A tryptophan, set on a strand among histidines and arginines, is the landmark of this site on RNA 2',3'-cyclic phosphodiesterase from Pseudomonadaceae. The structures and binding effects described here all come from computation, with no measurement behind them.

The target sequence: MRDDTLRLFFALPCPPESAAAICAWRDALALGGRALAAEHLHLTLVFLGQQPRARLDELRRLAAGIEAAPFVLHLDRLDAGRHGLLWLAPSAPPAALERLAAQLRERLQAAGVDCDGRPLHPHLSLLRHAAARPAEAHPDFAWPVEAFALYASLPTPRGVRYRELGRWPLRASLQPPRHAAPP

The starting design, a 65-residue minibinder: MLERLFSKEELEILKKIKEVDPEKFEKLIKEIRESEKDGISFEEVFPDIYEFFKEARKILKKAQR

Computed backbone of the complex, before any changes:
């Protein structure tokens, strides 16, 4: 089967414990609509869109070179958008999150990869077509962010599904400070 | 912009739908523009992209007569 492109994005996968807690909290609100599955909860860092399949190895090598320390993301806002879309967001996004997304974009641009240049809008989608938004919901989730991943977005008869194509741990740079110039 | 979101096959369907059912095409374009303003992926907002193209293919089949 010939498939020249994949629809790709880089994202933070929600850890299983955080995903379970978020799903339980969301489901207790009984808002109706269509809930996202726990394994699909994520926060998009960079949307790449349709990319040649042949570029996958390059994207994986680029991702493996990312240097960013782990951090904690606090999801403490429940926001609503069009068509009953509800999502969690941080009221105070950590600078480390913005630096990770910026480093990815810079590396992608340097490699000539066309990607969405819009500023990061940190959000984790919960459900679509909610019948109501609770006026007094006060989420408070701590998400230990220790990795990021590359995903393909796959439309299916059961909805859009995400296939993980790679995952990389976050780690701070260990490169020592520069010394005097060599002799 | 649509080249970033859709495969070559999907783009060909969209070109044909624009001629045959422009209201369906304009609904999709509106959703894409709104998602770009919000910084939310249009997949997250547009509930069923698979069903959109399934319906589009049926419309194009009927229009071939």
């Amino acid at each position: 089967m010939r498939d020249d492109t994949l629809r790709l994005f880089f994202a933070l996968p929600c850890p299983p414990e955080s995903a379970a807690a978020i799903c339980a909290w969301r489901d207790a609100l009984a808002l109706g609509g269509r809930a996202l599955a726990a394994e699909h909860l994520h926060l998009t860092l960079v949307f790449l869109g349709q990319q040649p399949r042949a570029r996958l190895d390059e994207l994986r090598r680029l991702a493996a070179g990312i240097e960013a320390a782990p951090f904690v993301l606090h999801l403490d806002r429940l926001d609503a958008g069009r068509h009953g879309l509800l999502w969690l967001a941080p009221s105070a996004p950590p600078a480390a999150l913005e630096r990770l997304a910026a480093q990815l974009r810079e590396r992608l641009q340097a490699a000539g990869v066309d990607c969405d240049g819009r500023p990061l809008h940190p959000h984790l989608s919960l459900l679509r077509h909610a019948a109501a938004r609770p006026a007094e919901a006060h989420p408070d989730f701590a998400w230990p962010v220790e990795a990021f991943a590359l995903y393909a977005s796959l439309p299916t008869p059961r909805g859009v599904r995400y296939r993980e194509l790679g995952r990389w741990p976050l780690r701070a740079s260990l490169q020592p400070p520069r010394h005097a110039a060599p002799p | 912009m649509l080249e970033r979101l859709f495969s070559k096959e999907e783009l060909e369907i969209l070109k044909k739908i624009k001629e045959v059912d422009p209201e369906k095409f304009e609904k999709l374009i509106k959703e894409i523009r709104e998602s770009e303003k919000d910084g939310i992926s249009f997949e997250e907002v547009f509930p069923d992209i698979y069903e959109f193209f399934k319906e589009a293919r049926k419309i194009l089949k009927k229009a071939q007569r």

Binder I40 lies against that tryptophan, target W87. Replacements are always in the binder, and each trial is compared with the incumbent, the best design so far.

The first trial is G39→E + F42→V. Loop residue G39 grazes target R118, H121 and H123, while F42, in helix 3, brushes target R7. Predicted affinity is essentially unchanged, so the starting design stays. The glutamate stays peripheral and the valine finds no steady partner, suggesting that little is at stake in either side chain here.

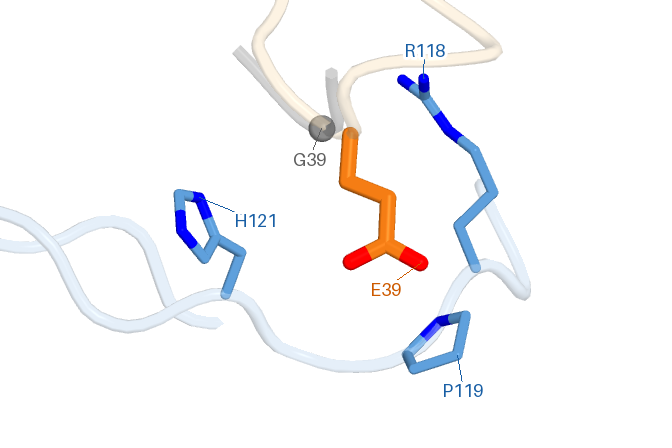
G39→E near target R118, P119 and H121, with the old side chain gray, the new one orange and target residues blue. In every panel, a dashed line is a polar contact in that particular model; the text goes by what most predictions agree on, which may be fewer bonds.

Next comes E44→D + P47→E + Y50→N, all in helix 3. E44 hydrogen-bonds to target H123 and S125, P47 rests on target H129, and Y50 lies against target T156 and P157. Predicted affinity increases, and this becomes the incumbent. D44 keeps the hydrogen bonds and adds a backbone-mediated one to target R128. E47 forms a salt bridge with target R34, lies along R128, G159 and V160, and bonds to the V160 backbone; binder N50 also meets V160. An acid plausibly suits this arginine-lined edge better than proline, though the credit cannot be divided.

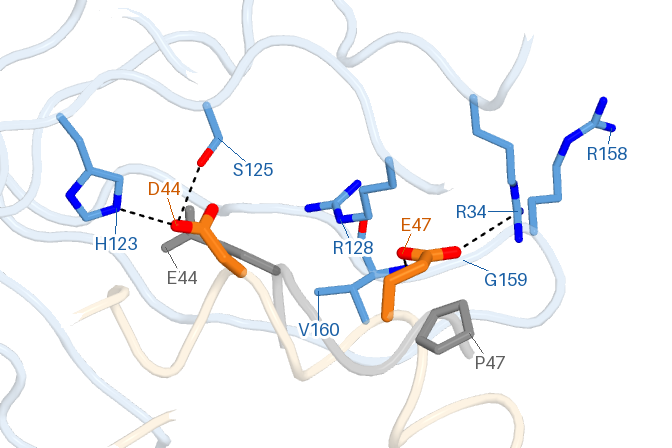
E44→D + P47→E amid target R34, H123, S125, R128 and V160.

In helix 2, E34→R + D38→G replaces one acid that is salt-bridged to target R82 and another that skims it. The predicted effect is negative. The new arginine puts positive charge beside target R82, and the glycine has no stable contact. Exchanging attraction for repulsion is the likely cost.

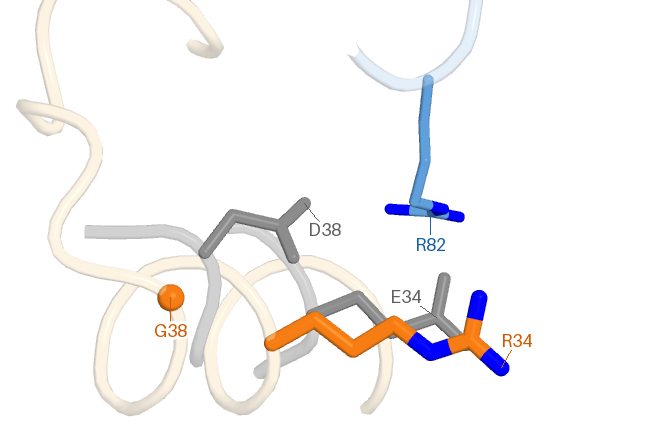
E34→R + D38→G beside target R82.

I40→L + K54→Q alters the loop residue lying on target L85 and W87, along with a helix 3 lysine bonded to the backbone of target P157. The predicted effect is neutral, and neither is kept. Leucine holds the same patch and reaches target H123, while glutamine preserves the hydrogen bond. Both look like workable substitutes.

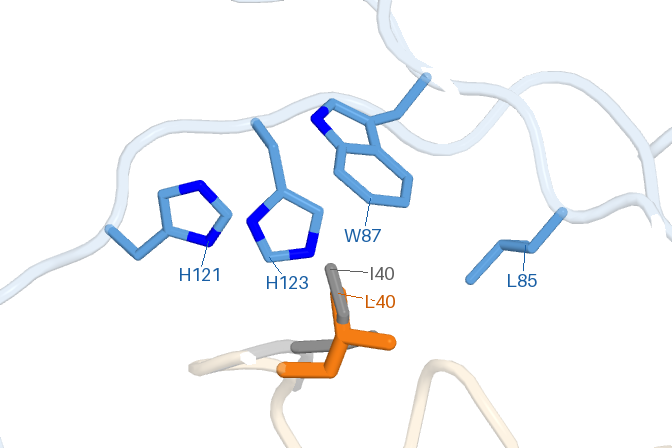
I40→L by target L85, W87, H121 and H123.

The fifth trial is E36→Q + F46→P. E36 in helix 2 has a backbone-mediated hydrogen bond to target R118, and F46 in helix 3 leans on target R7 and F47. Predicted affinity is much lower. Q36 retains its bond, but P46 touches target V160 instead of the old partners, and binder S35 and I40 lose their bonds to target R118. Proline lacks an amide hydrogen and may distort the helix, although it is not tested alone.

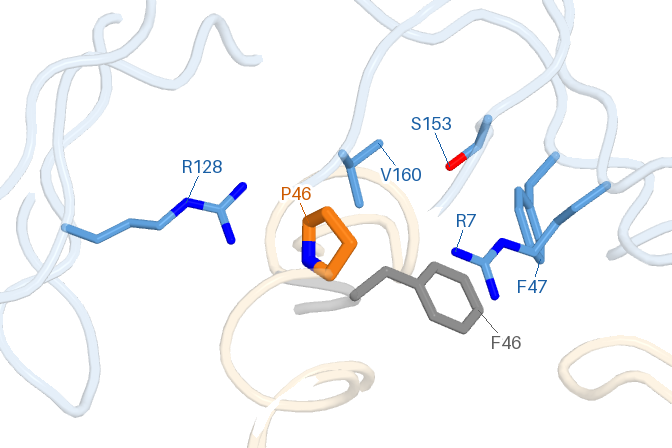
F46→P among target R7, F47, R128, S153 and V160.

S7→N + F46→D changes that same phenylalanine and a loop serine that just reaches target Q50. The result is a better predicted binder and takes over as incumbent. D46 hydrogen-bonds to target S153 and contacts V160, binder D48 settles on target H129, and N7 makes only glancing contacts. The aromatic ring is evidently dispensable, so its loss alone is unlikely to explain the proline result. A small acid may suit these polar, basic surroundings.

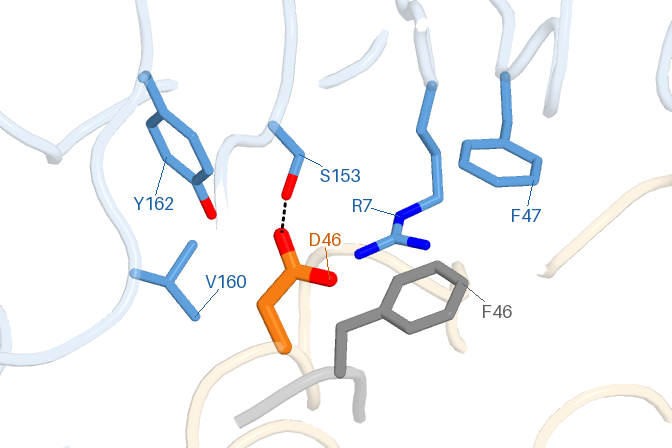
F46→D with target R7, F47, S153, V160 and Y162.

With I40→Q + D44→L, the residues in question are the isoleucine on target L85 and W87 and the aspartate bonded to target H123 and S125. Predicted affinity decreases. Glutamine only skims the hydrophobic patch, and leucine has no lasting contact. Each seems mismatched: an amide faces nonpolar groups, and a hydrocarbon cannot accept hydrogen bonds.

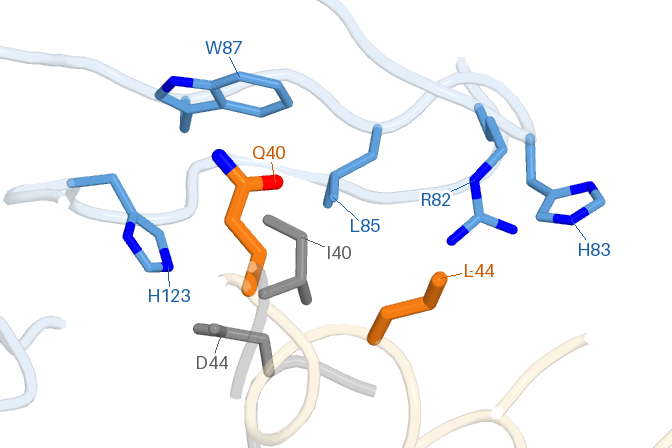
I40→Q + D44→L near target L85, W87 and H123, with the old binder laid onto the new pose.

N7→S + E43→W restores the serine at a lightly touching position and replaces a helix 3 glutamate that contacts target F9 and hydrogen-bonds to T44 and, through backbone, Y162. This is a poorer predicted binder. The tryptophan lies against target R7 and F47 instead, and binder I40 and D46 lose their hold on target L85 and S153, respectively. The indole may be too bulky for the glutamate's place, though the reversion could contribute.

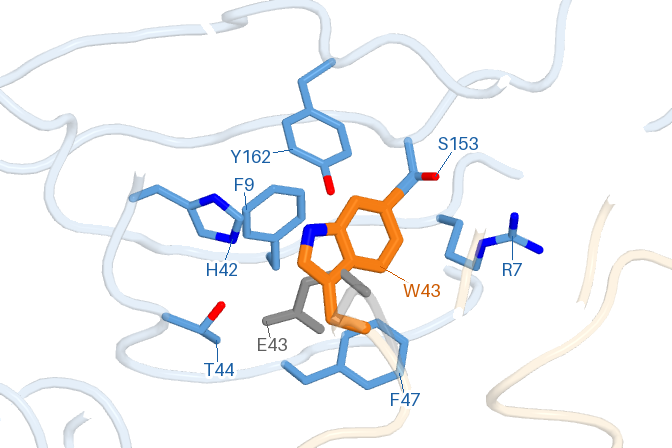
E43→W among target R7, F9, T44, F47 and Y162.

The ninth trial, E31→D + E43→G, trims that glutamate away and shortens E31 in helix 2, which pairs with target R82 and hydrogen-bonds to H83. Predicted affinity holds level, and the incumbent stands. D31 keeps target H83 but loses the salt bridge, G43 retains only the link to target Y162, and binder E51 gains a salt bridge to target R34. Glutamate seems unnecessary at 43, which favors crowding over lost contacts as the explanation for tryptophan.

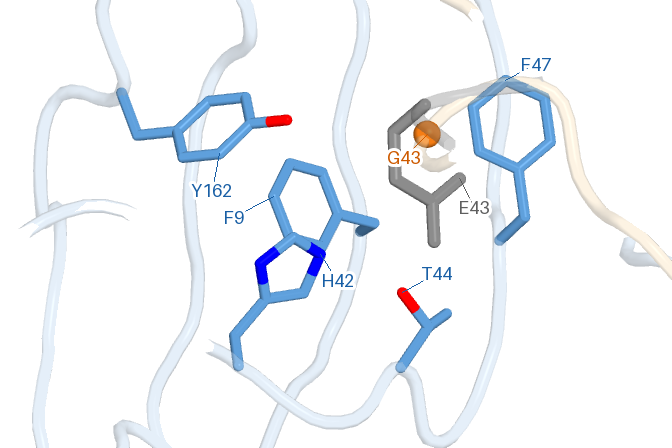
E43→G near target F9, H42, T44, F47 and Y162.

F6→Y + K8→Q moves to the N-terminal region, where loop residue F6 grazes target R7 and Q50, and K8 in helix 1 grazes target D3. The predicted effect is strongly negative. Tyrosine makes the same faint contacts, and glutamine rests on target M1. These contacts do not explain so large a drop.

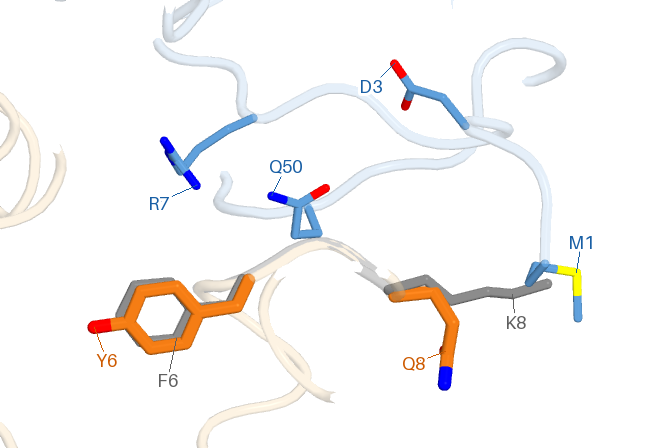
F6→Y + K8→Q near target M1, D3, R7 and Q50.

In E9→R + E36→K, two acids become bases. E9 in helix 1 has no regular partner, while E36 lies against target R118 with its backbone-mediated bond. Predicted affinity is about the same, and the pair is dropped. The arginine forms a salt bridge with target D3, and the lysine keeps both interactions with target R118. A bond made through the main chain would be expected to tolerate such a charge reversal.

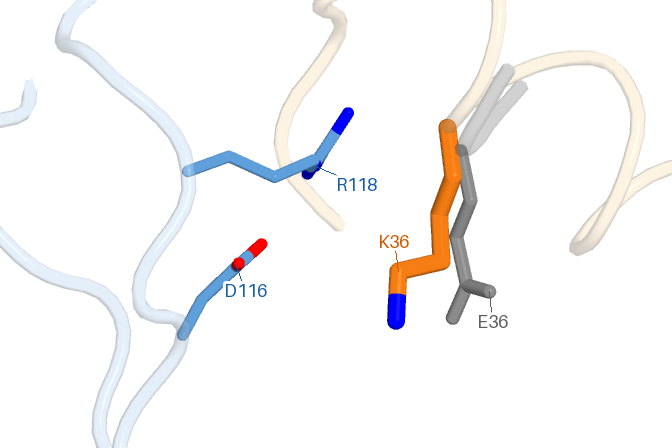
E36→K beside target D116 and R118.

N7→Q + E34→V + E36→R revisits the peripheral asparagine, the glutamate lying on target R82 and the glutamate on target R118. Predicted affinity is lower. Q7 stays marginal, and R36 pairs with target D116 but brings like charge close to R118. V34 still touches target R82, which loses its salt bridge to binder E31. Poorer charge matching around these arginines is a reasonable guess, without singling out one replacement.

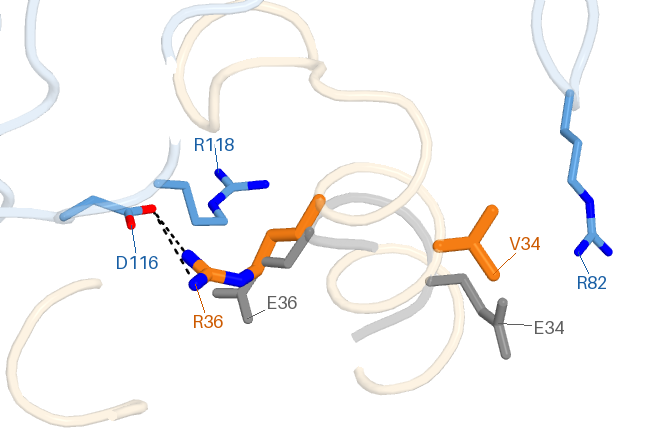
E34→V + E36→R with target R82, D116 and R118.

The thirteenth trial is D38→E + E43→L + D48→S. D38 skims target R82 and H121, E43 sits by target F9 and T44, and D48 in helix 3 pairs with target R128 and bonds to H129. There is no appreciable predicted effect, so nothing carries forward. E38 lies against target R82, L43 fits against target F9, T44 and F47, and S48 hardly reaches target H129. Added nonpolar contact may offset the lost polar interactions.

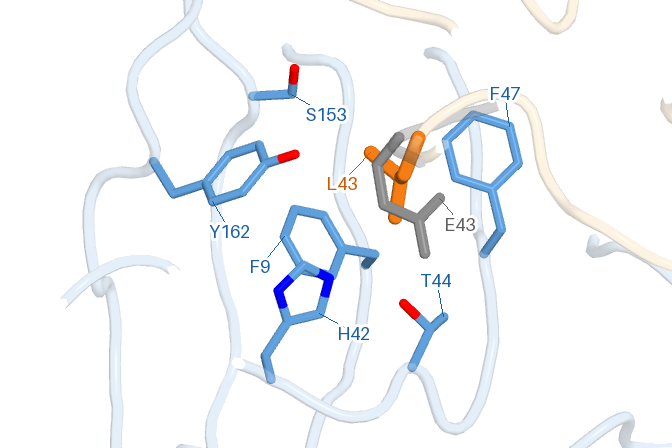
E43→L among target F9, H42, T44 and F47.

I40→L + E43→N again changes the residue on target L85 and W87 and the one by target F9 and T44. The predicted effect is positive, making this the incumbent. L40 contacts target W87 and H123, with a backbone-mediated bond to R118, while N43 keeps the contact with target F9 and the hydrogen bond to T44. Binder R4 and E34 regain salt bridges to target D114 and R82, respectively, though binder E31 loses its own and D46 leaves target S153. A compact amide may fit well at 43. Leucine was neutral earlier, but in different company, so the gain belongs to the pair.

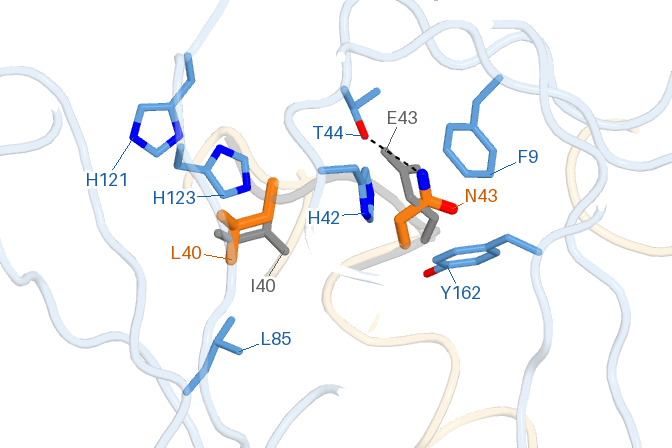
I40→L + E43→N with target F9, T44, L85, H121 and H123.

F6→M + S41→E concerns two lightly engaged loop residues, F6 near target R7 and Q50, and S41 near target T44, F47 and R118. Predicted affinity decreases. Methionine remains marginal, glutamate presses on target T44 and F47, and binder K54 no longer lies against target P157. The larger, charged residue may fit poorly at 41. Alternatively, since both trials replacing F6 fare badly, that ring may support the binder's own fold.

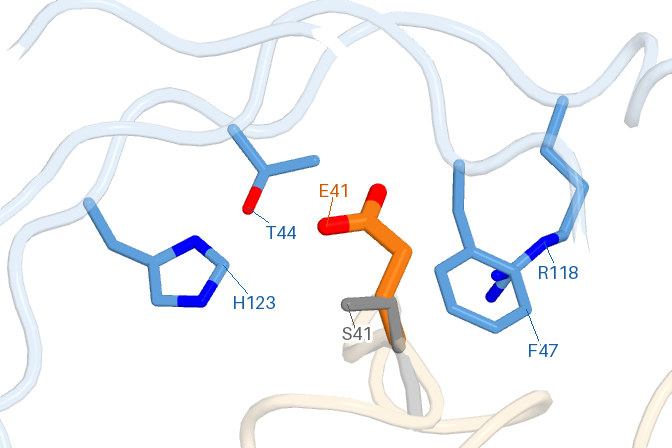
S41→E beside target T44, F47, R118 and H123.

The best design overall comes from the fourteenth trial and carries S7→N + I40→L + E43→N + E44→D + F46→D + P47→E + Y50→N. Its predicted affinity is much higher than that of the starting design, and its interface is modelled with confidence.

Its sequence: MLERLFNKEELEILKKIKEVDPEKFEKLIKEIRESEKDGLSFNDVDEDINEFFKEARKILKKAQR

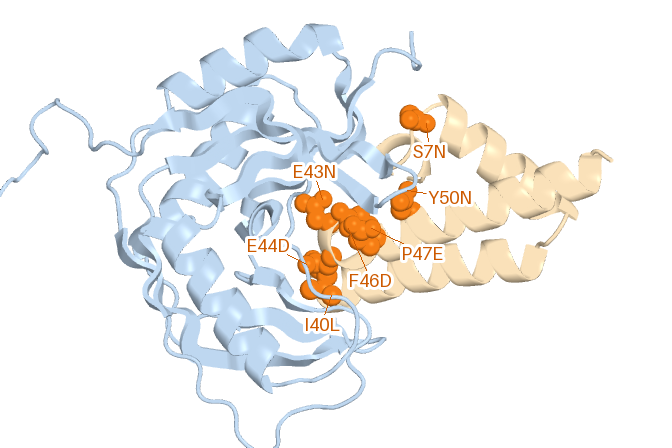
The whole final complex, with the target pale blue, the binder pale orange and side chains that differ from the start as orange spheres.

For this target, the predictions favor a largely acidic and polar helix 3, preceded by a hydrophobic anchor. That means leucine or isoleucine at binder position 40 against target W87, and a short acid at 44 for target H123 and S125. Position 43 is tolerant, with asparagine against target F9 and T44 in the best design. Aspartate at 46 and asparagine at 50 meet target V160, as does glutamate at 47, which also lies along target R128.

Around this core, the favored arrangement has acids at binder positions 34 and 38 facing target R82, and at 51 facing target R34. Binder R4 and L5 hold the other flank at target D114, Q50 and F47. The predictions argue against proline at 46, a bulky ring at 43, a polar 40 combined with a nonpolar 44, and arginine facing target R82 or R118. They also favor leaving binder F6, K8 and S41 alone. Each of these cautions rests on replacements made in combination, so none is established for a single residue.